Interviewer: An arginine ringed by the binder's acidic side chains marks this site on a guanylate cyclase domain-containing protein from Streptomycetaceae.

The target sequence is: MAEQAGYHPCTCIALDVQAYGGNNDRRQSEIQHDLPRLLSRAALNSGLDRSRWHIQAKGDEQLAVAPMDGSEPRIVDDYIRHITSGLLGYNQDRVSSARMRIRAAVHHGPVEVADNGFAGRTVVTTSRLLNSGPLRGALTAAPAADLVLVLSDEVYRSTVGGGHTTLPTTAFRRVAVQEKEYEAAAWLWVPGHDAHQLDLDEPGHRTGAAEEPYRTAAGTTPHGRADRSETAPTDSQPVGAQGPHVNGRDVSVNTFNAPVDLRGGVVGFGGPRG

The starting minibinder, 63 residues long, is: MSDRFVSVTSSMEIDGRRVTMTIRIRMESDDPEELEDLAEAGFRELYRIYYALVRAARRRARR

This is the structural model for those sequences.
């Protein structure tokens, strides 16, 4: 009898509305009502099937876990553009303090399905990117922007850097992220603005970075253990309908429905090792 | 005795056909960090193979 840990390749998209906790209750309620509708319309306009995504929302923060199905370049490109366009329309008749402004992070990797949702390093890393200093600093440094996006190095290389989007590589600025246990290069884009002209403090020299006006929970938490889940909801949270029960089975089958010509494209699988 | 497996499973449509790929890695350790490392390795191989298949299909369609 063999015990298995079942993982599924996923793209994780984390979003947070800037300064949400500082708004009055009515405006916070309006954002909680309007954000999901804006995101849903953006996904529809991008040809993305949200019924296959597992979405967890908490306050003005959202984590979406999408199965790997070839749509990641559209997530990085079309989806982000339609969100940006939706924000422009949403904000055009609002005073500055009523604008909806969003930080977004995209990462990918294996995600373990659990009874209470999704767990593992991929989800934690996505949270680290969302809360990173360069991403928070970008929204502050670009007050006219409605959205700032950071891609993990992995997502950047497999989408923009790999030529699978319409986005020019010159639009992305390489930044260094250091957030709790996570340290890596990442790639910043501010749609409609030049990320390279932003005045950002780089991590690693941010001792006493209390000068940032943003939420300060990152980087100095007394319980800085990476094992401790930052989403630590212990109560039952409904798991999305599609993610945890892909065809209801953990069956592993390699199937090519017809002969596939893999000349020059196949690397040896490390399948079950003998 | 504990035969344990980490599996990474993807089912995708490539060139109009459903392709299901699973990488299973036998492990003899209960270390959670090793589990995550193996899951990431399996993910990277599936990702590479997926795009290799897509590129091959595109090259055939261009002929």

How do they fit together?

Designer: The structures and binding changes all come from computer prediction, not measurement. That arginine, target Arg121, forms salt bridges with Glu33, Asp37 and Glu40 on the binder's helix. Further along the helix, Phe43 rests against target Pro9, His108, Gly109 and Pro110. The binder's first strand pairs through backbone hydrogen bonds with target Glu3, Ala5 and Tyr7.

Interviewer: What do the binder substitutions Ser7Thr and Ile49Thr do?

Designer: Predicted binding is improved, and both are carried forward. Binder Thr7 keeps serine's backbone bonds to target Ala5 and Tyr7, and its branched side chain may favor the strand shape. Helix position 49 gives up a faint contact with target Val267, and the binder shifts. Neither substitution can be credited alone.

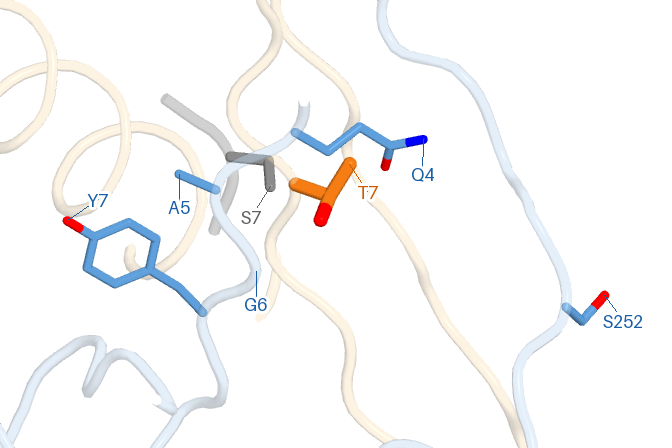
Ser7Thr, with the old side chain gray, the new one orange, and target residues including Ala5 and Tyr7 blue. In every panel, a dashed line is a polar contact in that particular model; some don't hold up in repeat predictions, and the text doesn't count them.

Interviewer: What about adding Val8Thr, Arg24Lys and Phe43Asp?

Designer: This mutant is predicted to destabilize the complex and is dropped. Binder position 8 loses target Tyr7, position 24 loses target Thr255, and position 43 loses target His108. Part of the first strand's pairing also goes. A small, charged aspartate probably suits the proline-lined patch less well than phenylalanine does.

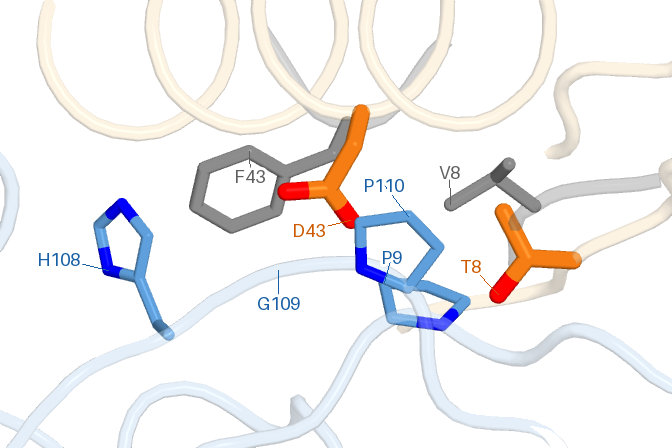
Phe43Asp and Val8Thr near target Pro9, His108 and Pro110, with the old binder overlaid on the new pose.

Interviewer: And Met21Ile with Thr22Ile, on the second strand?

Designer: The pair is predicted to be advantageous, giving the best design so far. Binder position 21 moves its light contact from target Ser252 to Asn254, while position 22 keeps its backbone bond to that asparagine. Those contacts explain little, though isoleucine's preference for strands may help.

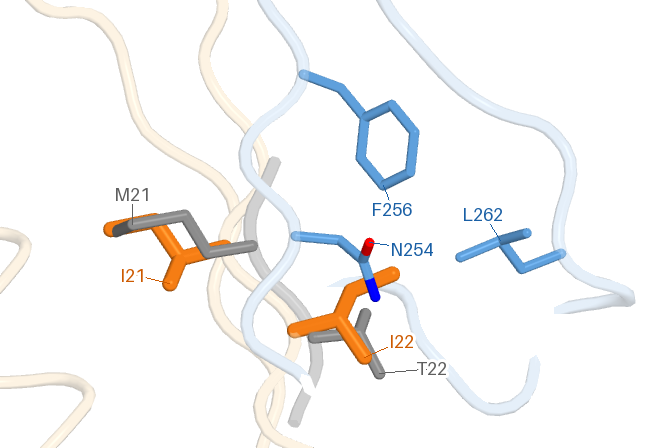
Met21Ile and Thr22Ile near target Asn254, Phe256 and Leu262, with the old binder overlaid.

Interviewer: How do Arg18His and Thr20Val fare?

Designer: Predicted binding is essentially unchanged, so the pair is not adopted. On the binder's second strand, His18 and Val20 lose their predecessors' backbone bonds to target Ala258 and Phe256 but lie against those residues. Val20 also reaches target Leu262, so nonpolar contact may offset the lost pairing.

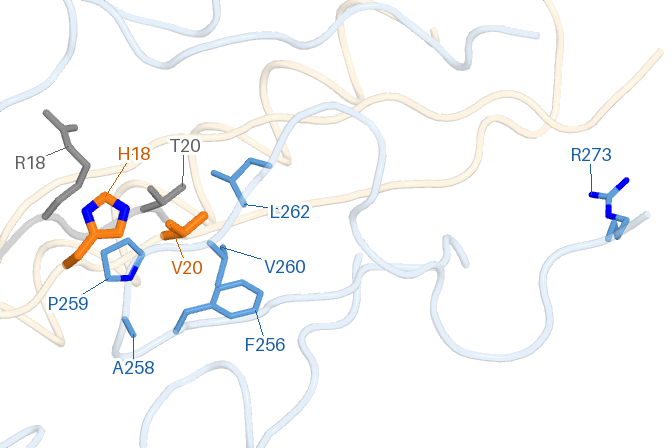
Arg18His and Thr20Val beside target Phe256, Ala258, Pro259 and Leu262.

Interviewer: What happens with Ile22Thr and Ala39His?

Designer: Predicted binding is reduced, and neither is kept. Binder position 22 switches its backbone bond from target Asn254 to Ser252. On the helix, His39 retains alanine's contacts with target Tyr7 and Pro110 and adds Gln4. The binder sits differently, perhaps because histidine needs more room.

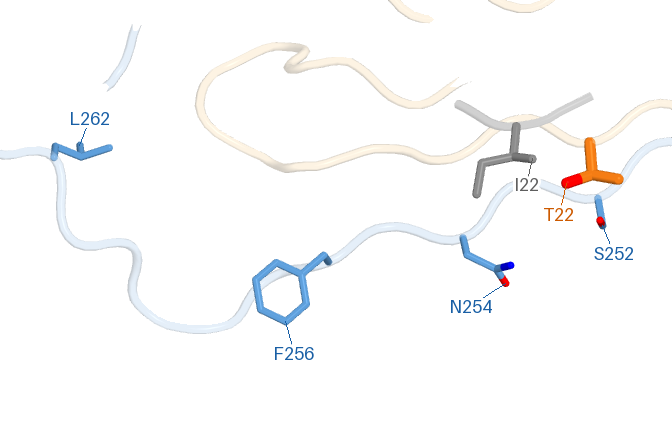
Ile22Thr with target Ser252, Asn254, Phe256 and Leu262.

Interviewer: What about Arg4Leu, Glu40Asp and Tyr50Arg?

Designer: They are predicted to be severely damaging and are discarded. Beforehand, binder Arg4 touches target Glu3, binder Glu40 pairs with target Arg121, and binder Tyr50, on the helix, lies against target Met68 and Gly70. The mutant cannot be placed reliably, so its contacts offer no explanation.

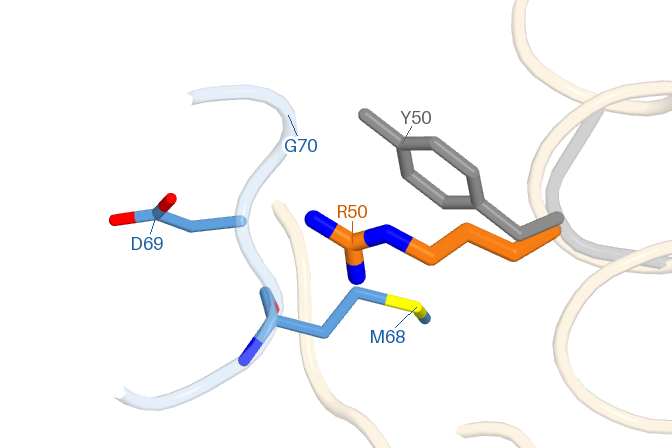
Tyr50Arg laid onto the earlier pose, near target Met68, Asp69 and Gly70.

Interviewer: And Thr20Asp, Glu33Gln and Ala41Ser?

Designer: Predicted binding is greatly reduced, so the best design so far stands. In a different pose, binder position 20 loses its backbone bond and packing with target Phe256, and helix position 41 leaves target Pro244. The binder's neutral Gln33 cannot keep the salt bridge to target Arg121. Aspartate's poor fit to strands may contribute too.

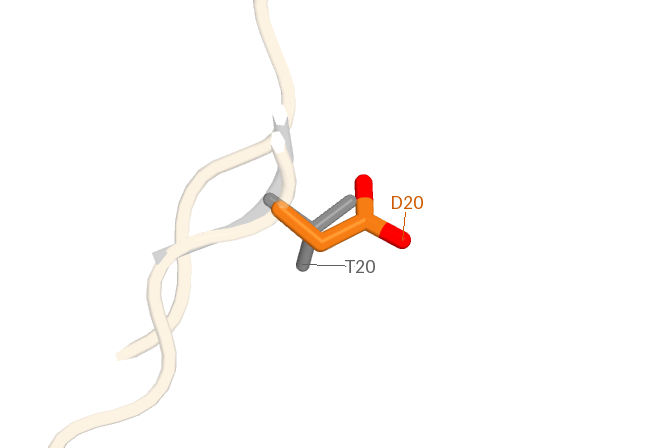
Thr20Asp with the old binder overlaid and no target residue near enough to draw.

Interviewer: Where do Glu34Phe and Tyr50Met lead?

Designer: They are predicted to destabilize the complex strongly and are left behind. Helix position 34 has no lasting target contact with either side chain. Binder Met50 loses tyrosine's contacts with target Met68 and Gly70, and the pose changes. The missing ring may matter, though an indirect effect of the new phenylalanine is possible.

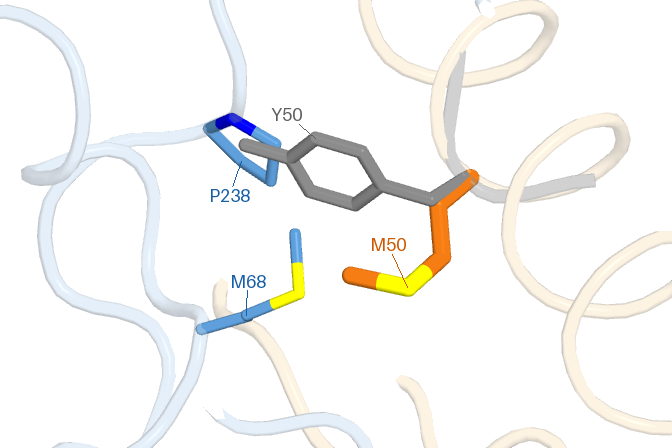
Tyr50Met near target Met68 and Pro238, with the old binder overlaid.

Interviewer: How about Arg18His, Leu35Arg and Tyr47Glu?

Designer: This mutant is predicted to stabilize the complex and becomes the best design so far. On the binder's helix, Arg35 keeps leucine's packing against target Tyr7, adds a hydrogen bond to it and reaches target Ala5. Arginine's long stem and polar tip plausibly suit tyrosine's ring and hydroxyl. Binder position 47 moves from target Met68 to Phe269, while position 18 lets go of target Ala258 and Pro259. The gain belongs to the combination.

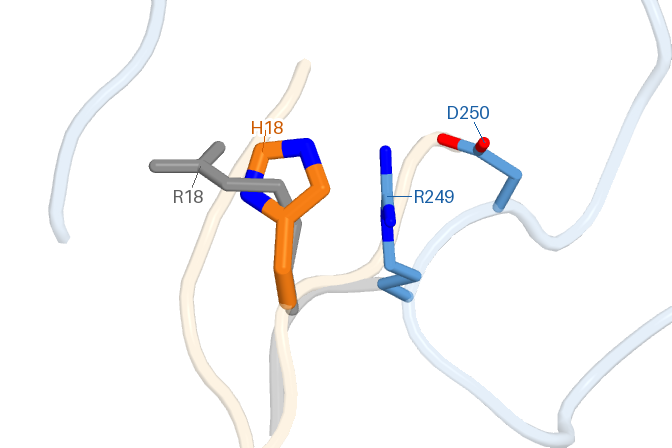
Arg18His near target Arg249 and Asp250, with the old binder overlaid.

Interviewer: What do Val8Leu and Glu36Asn do from there?

Designer: They are predicted to be tolerated, without a gain, and are not retained. Binder Leu8 covers target Tyr7 and Pro9 as valine does. On the helix, Asn36 loses glutamate's bond to the backbone of target Arg121 but still touches that residue and hydrogen-bonds to target Tyr7. That may suffice despite a different pose.

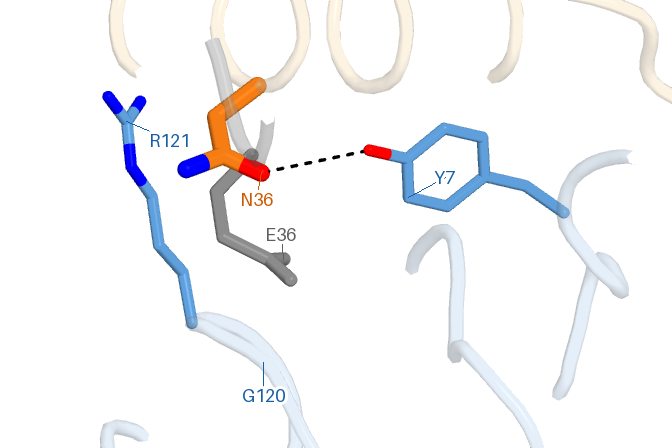
Glu36Asn beside target Tyr7, Gly120 and Arg121.

Interviewer: And Ser10Gly, Thr20Val and Tyr50Met?

Designer: Predicted binding is reduced, so the mutant is set aside. Gly10, on the binder's first strand, only grazes target Pro9, where serine packs, and position 20 stays marginal. Binder Met50 loses tyrosine's hydrogen bond to the backbone of target Val267 and its contacts with Gly268 and Phe269, plausibly because methionine has neither hydroxyl nor ring.

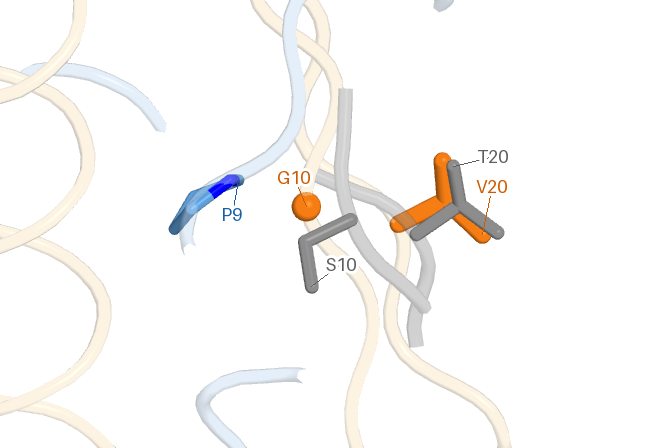
Ser10Gly and Thr20Val with target Pro9 and the old binder overlaid.

Interviewer: What about Thr20Val with Glu40Leu?

Designer: Predicted binding is about unchanged, and neither is adopted. Binder Val20 gains a backbone bond to target Phe256. Binder Leu40 loses the salt bridge to target Arg121 and only brushes Pro110. Either that bridge is dispensable, or new pairing along the second strand compensates.

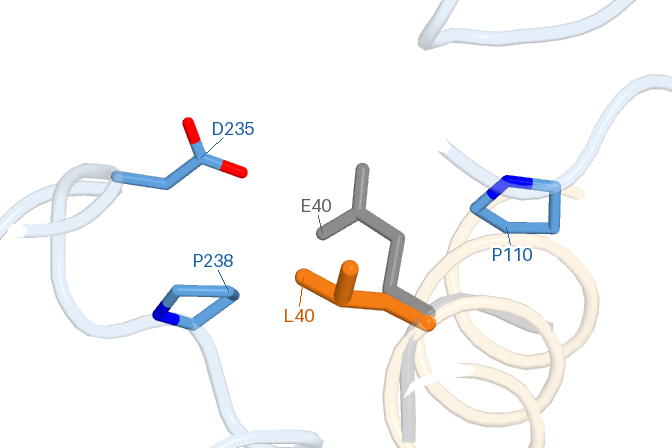
Glu40Leu near target Pro110, Asp235 and Pro238, with the old binder overlaid.

Interviewer: How do Ser10Met and Thr49Leu turn out?

Designer: The pair is predicted to be damaging and is dropped. Binder Met10 keeps target Pro9 and adds Met68, while binder position 49, previously clear of the target, skims its Val253. The pose shifts, but these added contacts do not explain the loss.

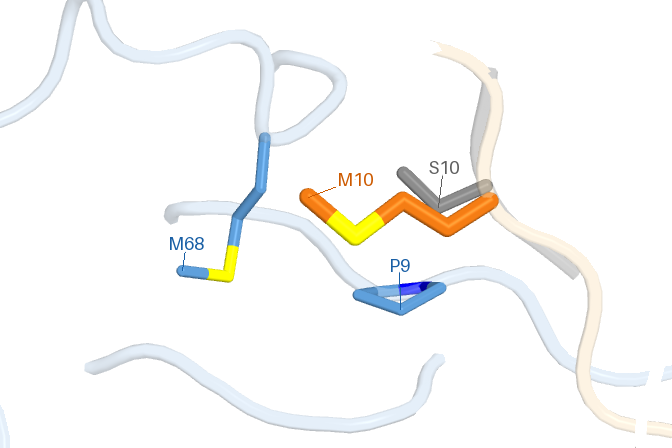
Ser10Met near target Pro9 and Met68, with the old binder overlaid.

Interviewer: And Thr20Val with Ala41Ile?

Designer: These are predicted to be tolerated, leaving the best design so far in place. Binder position 20 trades glancing contacts for packing against target Phe256, and position 41 remains off the interface. Binder Glu40 loses its salt bridge to target Arg121, again with no clear net cost.

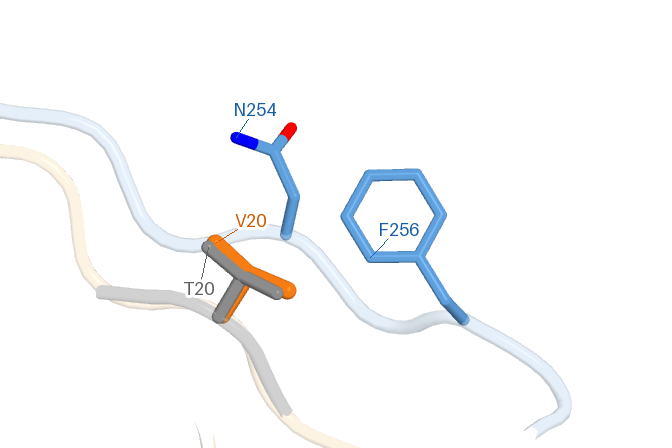
Thr20Val near target Asn254 and Phe256, with the old binder overlaid.

Interviewer: What happens with Ile22Thr and Arg35Leu?

Designer: Predicted binding is sharply reduced, and both reversions are rejected. The binder sits differently, with Thr22 losing target Asn254. Binder Leu35 loses target Ala5 and the hydrogen bond to Tyr7, which it now scarcely reaches. This fits a useful role for the arginine, though the two effects cannot be separated.

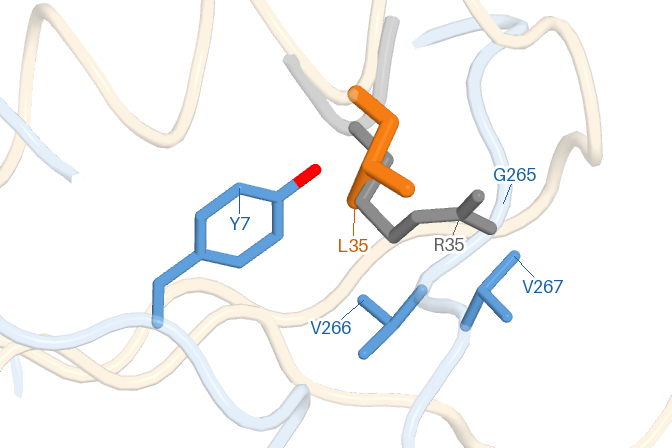
Arg35Leu near target Tyr7, Val266 and Val267, with the old binder overlaid.

Interviewer: Which design is best overall?

Designer: The one combining Ser7Thr, Arg18His, Met21Ile, Thr22Ile, Leu35Arg, Tyr47Glu and Ile49Thr. Its predicted binding is greatly improved over the start, and its interface is modelled with confidence.

Its sequence is: MSDRFVTVTSSMEIDGRHVTIIIRIRMESDDPEEREDLAEAGFRELERTYYALVRAARRRARR

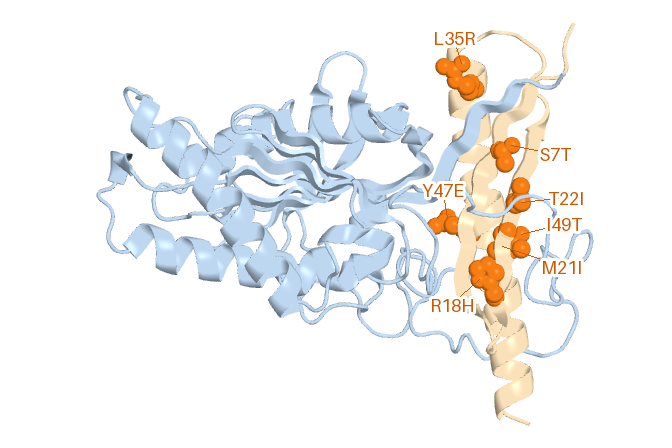
The final complex, with the target pale blue, the binder pale orange and the substituted side chains as orange spheres.

Interviewer: So what does this target want from a binder?

Designer: The predictions favor backbone pairing from binder positions 3, 5, 7 and 9 to target Glu3, Ala5 and Tyr7, with nonpolar valine or leucine at binder position 8. On the helix, they favor Arg35 and a small Ala39 beside target Tyr7, and acidic residues facing target Arg121, although binder positions 36 and 40 allow some latitude. Aromatic rings carry much of the rest: binder Phe43 on target Pro9 and Pro110, and binder Tyr50 and Tyr51 against target Phe269 and the nearby backbone. Isoleucines appear to suit second-strand positions 21 and 22.

The predictions argue against aspartate at binder positions 20 and 43, histidine at 39, glycine or methionine at 10, and replacing Tyr50. Since every mutant combines substitutions, each preference for a single position remains an inference.